# Side-chain swaps in a nanobody against an Actinomycetes AAA family ATPase

Target, an AAA family ATPase from Actinomycetes: MLIWINGAFGSGKTTLTEELKRRLPDALVFDPEWIGFVLRGIVPVPTGNFQDLGLWRRQVISLAVGLVEEYPGRTVIAPMTLVNPRYSQEILGGLRRAGVPLHHVFLKVSAGELERRIAARVFHPGDPERDEAARRWCRERVPECVAAVASLPGDTLVMDGERPTRDLADEVVARVGRFG

Starting nanobody (numbered sequentially, not by an antibody scheme): QVQLVESGGGVVQPGRSLRLSCAASGSTSSIYEMGWYRQAPGKQRELVASILTDNGNTNYADSVKGRFTISRDNSKNTMYLQMNSLKPEDTAVYYCYAMDADFGREFGGGAIIYWGQGTQVTVSS

Modelled complex:
């Protein structure tokens, strides 16, 4: 099966993934950003967003399907912000059509809390202008990520990402165990 | 910080050539892509050409394929756009851009983009 951990930048996707891995030690962590890094070394992405590449979306589906098929009985955990409705439909729909048992988790965090987490983060120690540019880029995405909650698929497990990570992991494990 | 300075714009007759330059300075070690956009009066900004800094792979808009060539001099941190067989429809302000790799990992597929100030190209008969 595959668990897609979705949510805004700063919503706690990485922290939840680490906790789930402690509880499911045989889990495979699949970070879809790695495919993006490979592709940006091969083709230009003039929009600045490798999610805009149909090739990235196809390769994410392909690798995820391959992991589920080649490593039966192991849970795949994919932590990735995926809030564009068309791209989300393409990837998550593609996984379902391929027969992947899919659990879509969305960590909901208020705009105010996301802004506080972004403000506290250091991306580029020693380069304040670049660091502020990164924070500004993240802040500009907050409205899109917050708005995405309204259009989530009905089978999405929407969780309060402001709760303790252990409680979030408890809920994920309980929901996954119920269906599988 | 990354700063981009364009040069090489001007006024030319149709069928002639121009070469644009974009010199990058500052913290450029993380730049993985550079390229050119253009904007004509009353039109939306459009991609012209782009190039990867590591391997030189390129992308071109259909409207310029076969006429324009993007290239890069790694030793000078400078990107060029050779524009041949210029047409009046190539008249625009040309903007160079550069993308920073350090932000891609943290932005779910997005990048921080730096822009030059633009250089005017005018093709008139």
């Amino acid at each position: 099966m595959l668990i897609w951990i979705n949510g805004a930048f700063g919503s706690g996707k990485t922290t939840l993934t680490e906790e789930l891995k402690r509880r499911l030690p045989d889990a495979l962590v699949f970070d879809p950003e790695w495919i993006g890094f490979v592709l940006r070394g091969i083709v230009p992405v003039p929009t600045g967003n490798f999610q805009d590449l149909g090739l990235w979306r196809r390769q994410v589906i392909s690798l995820a399907v391959g992991l589920v098929e080649e490593y039966p009985g192991r849970t795949v955990i994919a932590p990735m912000t995926l809030v564009n409705p068309r791209y989300s439909q393409e990837i998550l729909g593609g996984l379902r059509r391929a027969g992947v048992p899919l659990h879509h988790v969305f960590l909901k965090v208020s705009a105010g809390e996301l802004e506080r987490r972004i403000a506290a983060r250091v991306f580029h120690p020693g380069d304040p202008e670049r660091d502020e540019a990164a924070r500004r880029w993240c802040r500009e995405r907050v409205p899109e990520c917050v708005a995405a909650v309204a259009s989530l698929p009905g089978d999405t497990l929407v969780m309060d990402g402001e709760r303790p990570t252990r409680d979030l992991a408890d809920e994920v494990v309980a929901r996954v165990g119920r269906f599988g | 910080q990354v700063q981009l300075v364009e040069s090489g714009g001007g006024v030319v007759q149709p069928g002639r050539s121009l070469r644009l330059s974009c010199a990058a300075s500052g913290s450029t070690s993380s730049i993985y892509e550079m390229g050119w956009y253009r904007q004509a009066p009353g039109k939306q900004r459009e991609l012209v050409a782009s190039i990867l800094t590591d391997n030189g792979n390129t992308n071109y808009a259909d409207s310029v394929k076969g006429r324009f060539t993007i290239s890069r001099d790694n030793s000078k941190n400078t990107m060029y756009l050779q524009m041949n067989s210029l047409k009046p429809e190539d008249t625009a302000v040309y903007y160079c851009y550069a993308m920073d790799a350090d932000f891609g990992r943290e932005f779910g597929g997005g990048a921080i983009i730096y822009w030059g100030q633009g250089t005017q190209v005018t093709v008139s008969s």

All structures and binding effects here came from computation rather than measurement.

## D100R and A111K

In the binder's CDR3, Asp100 formed a salt bridge with target Arg130, while Ala111 sat against target Gly48 and made backbone hydrogen bonds to it and Trp137. With both swaps, predicted affinity fell sharply.

No reliable pose emerged. Arginine facing arginine could repel, and lysine could crowd alanine's spot, but neither was tested alone.

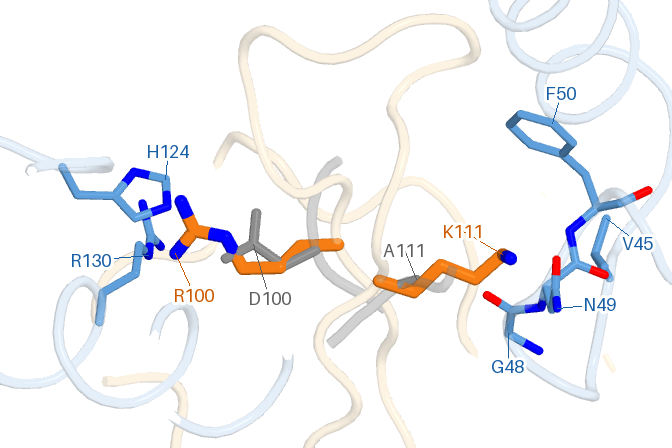
D100R and A111K overlaid on the earlier pose near target Gly48 and Arg130, with old side chains gray, new ones orange and target residues blue. These views use one predicted model apiece and draw its polar contacts as dashes; a bond that most other predictions lack is treated as absent in the text.

## G110L

Gly110 in CDR3 only grazed target Gly48, Asn49 and Trp137. The G110L variant showed poorer predicted binding.

Its placement was uncertain. Perhaps the loop needed glycine's flexibility or small size here.

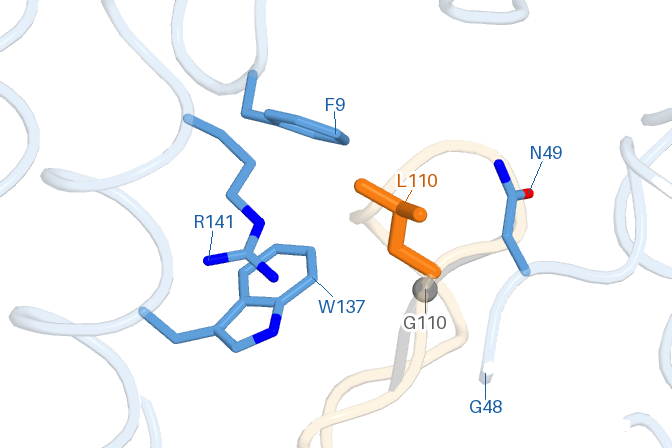
G110L beside target Gly48, Asn49 and Trp137.

## G104D and E106D

In CDR3, Gly104 brushed target Glu33, while Glu106 lay against target Phe9 and paired with Arg121. Given two aspartates, the binder was predicted to bind much less readily.

The complex could not be modelled confidently. Asp104 might have repelled target Glu33, or the shorter Asp106 might have lost reach.

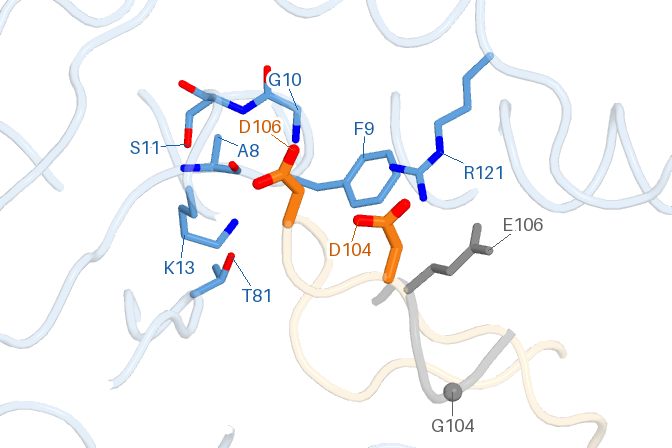
G104D and E106D overlaid on the earlier pose near target Phe9, Lys13 and Arg121.

## F107Y

Phe107 in CDR3 nestled among target Phe123, Ala134, Trp137 and Cys138. The takeaway for F107Y was that predicted binding deteriorated.

There was no dependable pose, but tyrosine's hydroxyl may have been hard to accommodate in this largely nonpolar pocket.

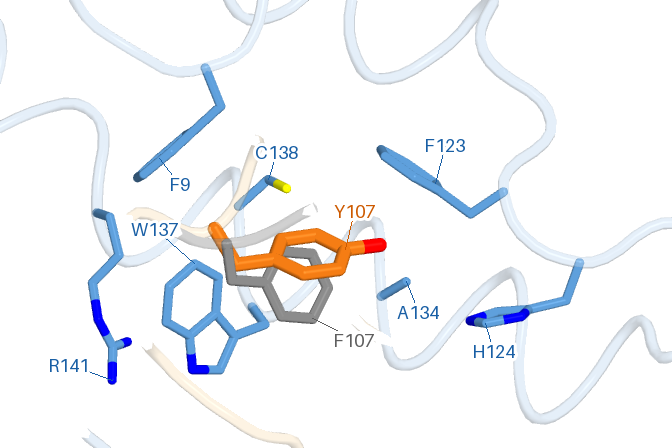
F107Y among target Phe123, Ala134, Trp137 and Cys138.

## I112Y

Ile112 in CDR3 rested on target Trp137. When the binder carried I112Y, its computed affinity dropped.

The binding geometry was unresolved. A compact aliphatic group may have fitted the tryptophan better than a long aromatic one.

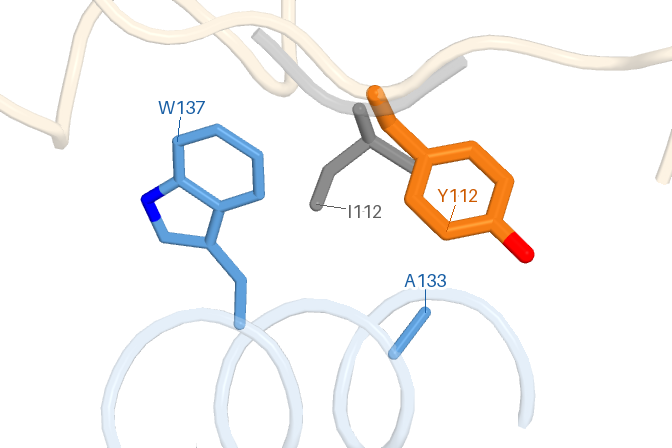
I112Y near target Ala133 and Trp137.

## F103T

Phe103 in CDR3 covered Ala134 on a target helix. The F103T variant showed weaker modelled binding.

No trustworthy pose was found, though the smaller, more polar threonine plausibly gave up hydrophobic contact.

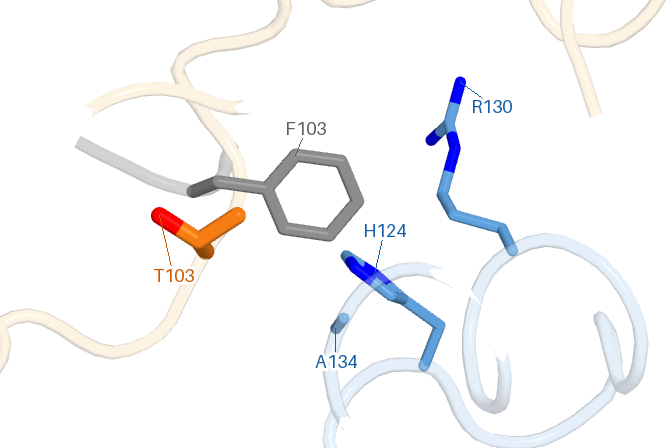
F103T near target His124, Arg130 and Ala134.

## L52Y and G110D

Leu52 in CDR2 lay along target Gly41, Ile42, Val43 and Pro44, while Gly110 skimmed target Gly48, Asn49 and Trp137. The double variant was expected to bind far less readily.

Without a firm pose, the cause stayed open. Tyrosine may have been too bulky, and aspartate, like leucine earlier, removed a possibly important glycine.

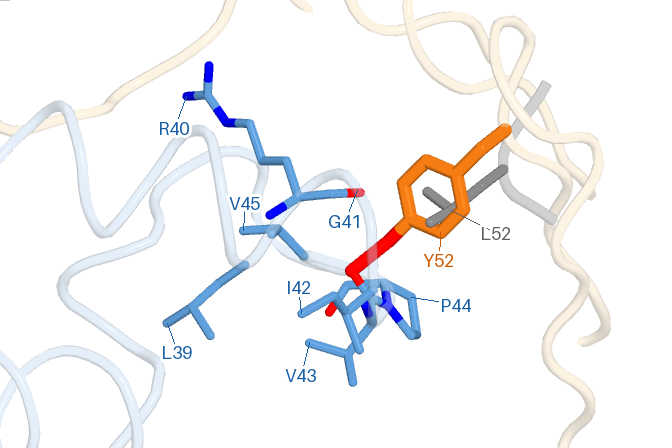
L52Y against target Gly41, Ile42, Val43 and Pro44.

## S27Y

Ser27 in CDR1 made only glancing contact with target Asp127 and Arg130. With S27Y, predicted binding declined.

The pose was uncertain, and serine's sparse contacts did not explain the loss.

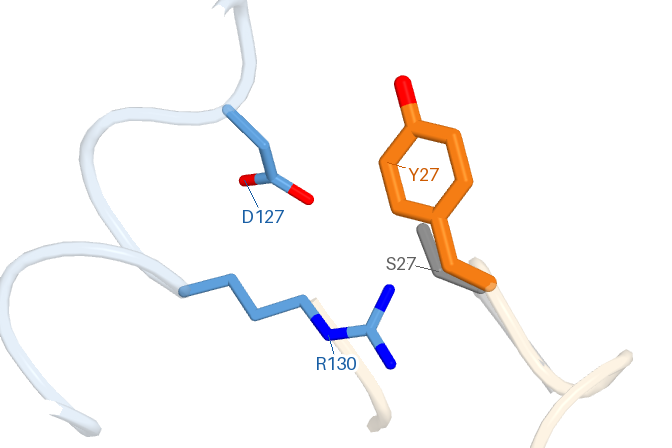
S27Y near target Asp127 and Arg130.

## M99Q

Met99 in CDR3 leaned on target Val45, Pro46 and Gly48. With glutamine there, predicted affinity rose, and this variant became the current lead.

Gln99 hydrogen-bonded to target Arg40 and to the backbone of Val45 and Pro46, while binder Ala101 gained contact with Arg40. Although valine and proline are hydrophobic, their backbone carbonyls accept hydrogen bonds. Glutamine probably satisfied polar groups that the similarly sized methionine could only cover.

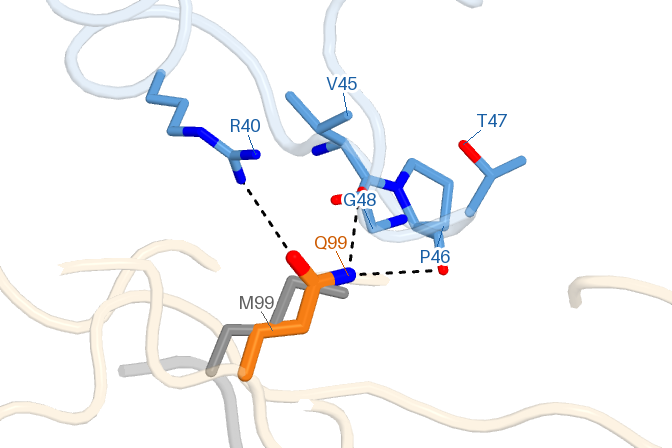
M99Q beside target Arg40, Val45 and Pro46.

## S50T and G108L

In the current lead, CDR2's Ser50 touched target Pro44, and CDR3's Gly108 made a backbone hydrogen bond to target Gln51. This variant showed much poorer predicted binding.

It had no convincing pose. Either threonine's extra methyl or leucine's bulk could have disturbed a close fit.

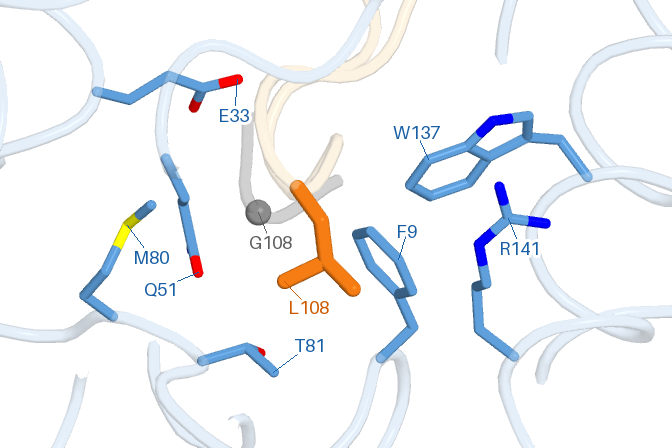
G108L near target Phe9, Glu33, Gln51 and Trp137.

## N59I and E106D

Asn59 in CDR2 contacted target Pro44, and Glu106 held its salt bridge to target Arg121. With these swaps, the binder was predicted to bind more readily, and both joined M99Q in the current lead.

Ile59 reached target Pro46 as well as Pro44, a sensible match between nonpolar surfaces. Asp106 kept the salt bridge, although binder Asp102 lost a backbone hydrogen bond to target Arg130. Neither swap could be credited alone. Still, Asp106 was tolerated here, which made G104D the likelier cause of the earlier loss.

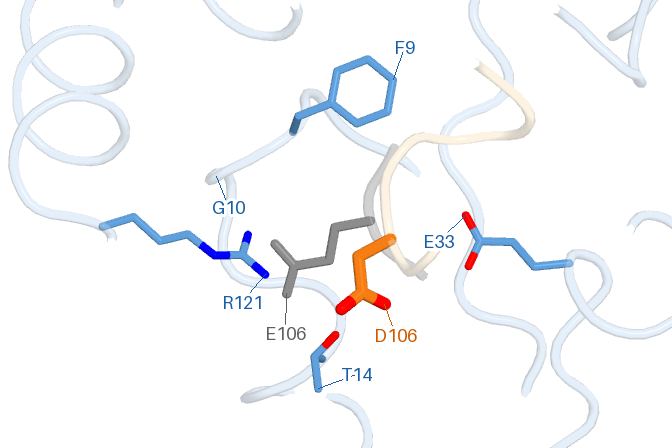
E106D near target Phe9, Thr14 and Arg121.

## R105K and G109D

In CDR3, Arg105 hardly met target Glu33, whereas Gly109's backbone hydrogen-bonded to target Arg40 and the Phe50 backbone. For this pair, computed binding deteriorated.

Lys105 stayed equally peripheral. Asp109 contacted target Phe9, Phe50, Gln51 and Met80 and hydrogen-bonded to Gln51, but both of glycine's bonds disappeared. Binder Gly108 also lost its bond to target Gln51, and binder Ile113 left target Gly48, though Asp102 gained a backbone bond to target His124. A charge in mostly hydrophobic surroundings may have displaced the loop, but R105K could also have contributed.

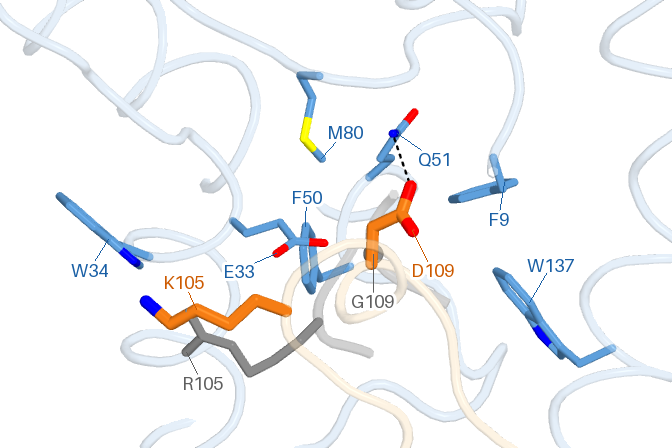
R105K and G109D near target Glu33, Phe50, Gln51 and Met80.

## L52F

Leu52 still lined the target stretch from Gly41 to Pro44. With L52F alone, predicted affinity plunged.

No credible pose remained. Together with the tyrosine variant, this suggested that an aromatic ring fitted poorly here, with or without a hydroxyl.

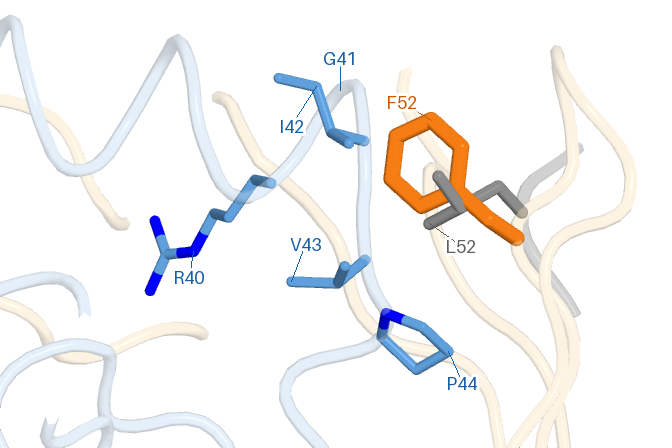
L52F against target Gly41, Ile42, Val43 and Pro44.

## D102F

Asp102 in CDR3 formed a salt bridge with target Arg130. The D102F variant showed essentially unchanged predicted binding and was not carried forward.

Phe102 settled against target Ala134 and Trp137 instead, so hydrophobic contact apparently offset the lost charge pair.

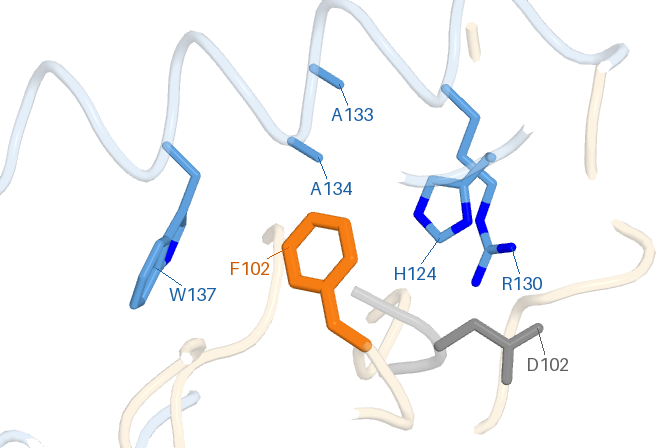
D102F near target Arg130, Ala134 and Trp137.

## Y97I and G108L

Tyr97, at the base of CDR3, pressed on target Pro46, and Gly108's backbone bonded to target Glu33 and Gln51. So modified, the binder was expected to bind much less readily.

Ile97 scarcely reached the proline. Leu108 contacted target Phe9, Gln51 and Trp137 but lacked glycine's hydrogen bonds. Binder Phe103 gained contact with target Trp137, and Asp106 a bond to target Thr14. However, binder Phe107, Gly109 and Ile113 lost their links to target Ala134, Phe50 and Gly48, respectively. Both G108L variants fared badly, suggesting that leucine distorted the loop, although it was never tested alone.

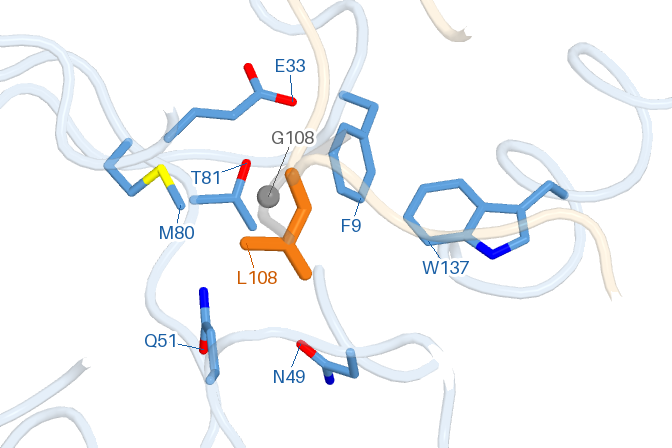
G108L among target Phe9, Gln51 and Trp137.

## S30G and Y32E

In CDR1, Ser30 hydrogen-bonded to target Arg130, and Tyr32 lay against target Arg40. The takeaway here was that predicted binding improved, and both swaps entered the current lead.

Gly30 and Glu32 only brushed those arginines, while binder Arg105 gained contact with target Trp34. These contacts did not readily explain the gain. Longer-range attraction between Glu32 and target Arg40 was possible, but the swaps were not separated.

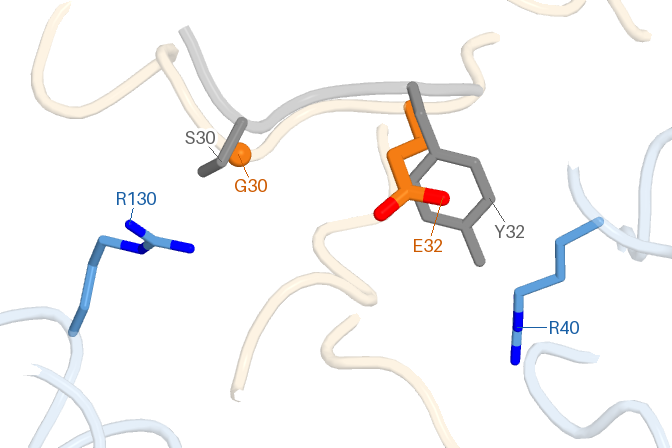
S30G and Y32E near target Arg40 and Arg130.

## The overall best design

The best design combined S30G, Y32E, N59I, M99Q and E106D. It had a confidently modelled interface and far better predicted binding than the starting nanobody.

Final sequence: QVQLVESGGGVVQPGRSLRLSCAASGSTSGIEEMGWYRQAPGKQRELVASILTDNGNTIYADSVKGRFTISRDNSKNTMYLQMNSLKPEDTAVYYCYAQDADFGRDFGGGAIIYWGQGTQVTVSS

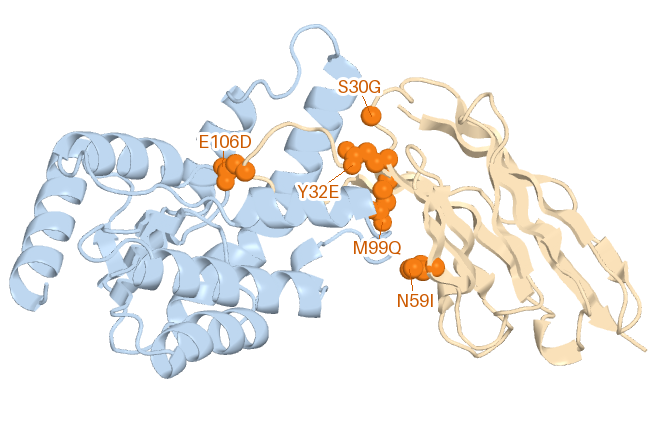
The final complex, with the target pale blue, the binder pale orange and the changed side chains as orange spheres.

## What this target wants from a binder

Along target Gly41 to Pro46, the predictions favored aliphatic side chains at binder Leu52 and probably Ile59, with Tyr97 retained against Pro46. Binder Gln99 supplied an amide for the target's exposed backbone and Arg40.

Around target Ala134 and Trp137, they favored keeping the hydrophobic Phe103, Phe107 and Ile112. The target's basic residues were met by binder acids: in the final model, Asp100 paired with Arg130, and Asp106 with Lys13 and Arg121. Binder position 102 accepted either aspartate or phenylalanine.

The predictions also favored keeping binder positions 104 and 108 to 111 small, with Gly108, Gly109 and Ala111 gripping the target through their backbones. Every variant that enlarged one of these five had weaker predicted binding, though only G110L was tested alone. The other swaps to avoid were aromatics at binder position 52, tyrosine at 27, 107 or 112, and threonine at 103.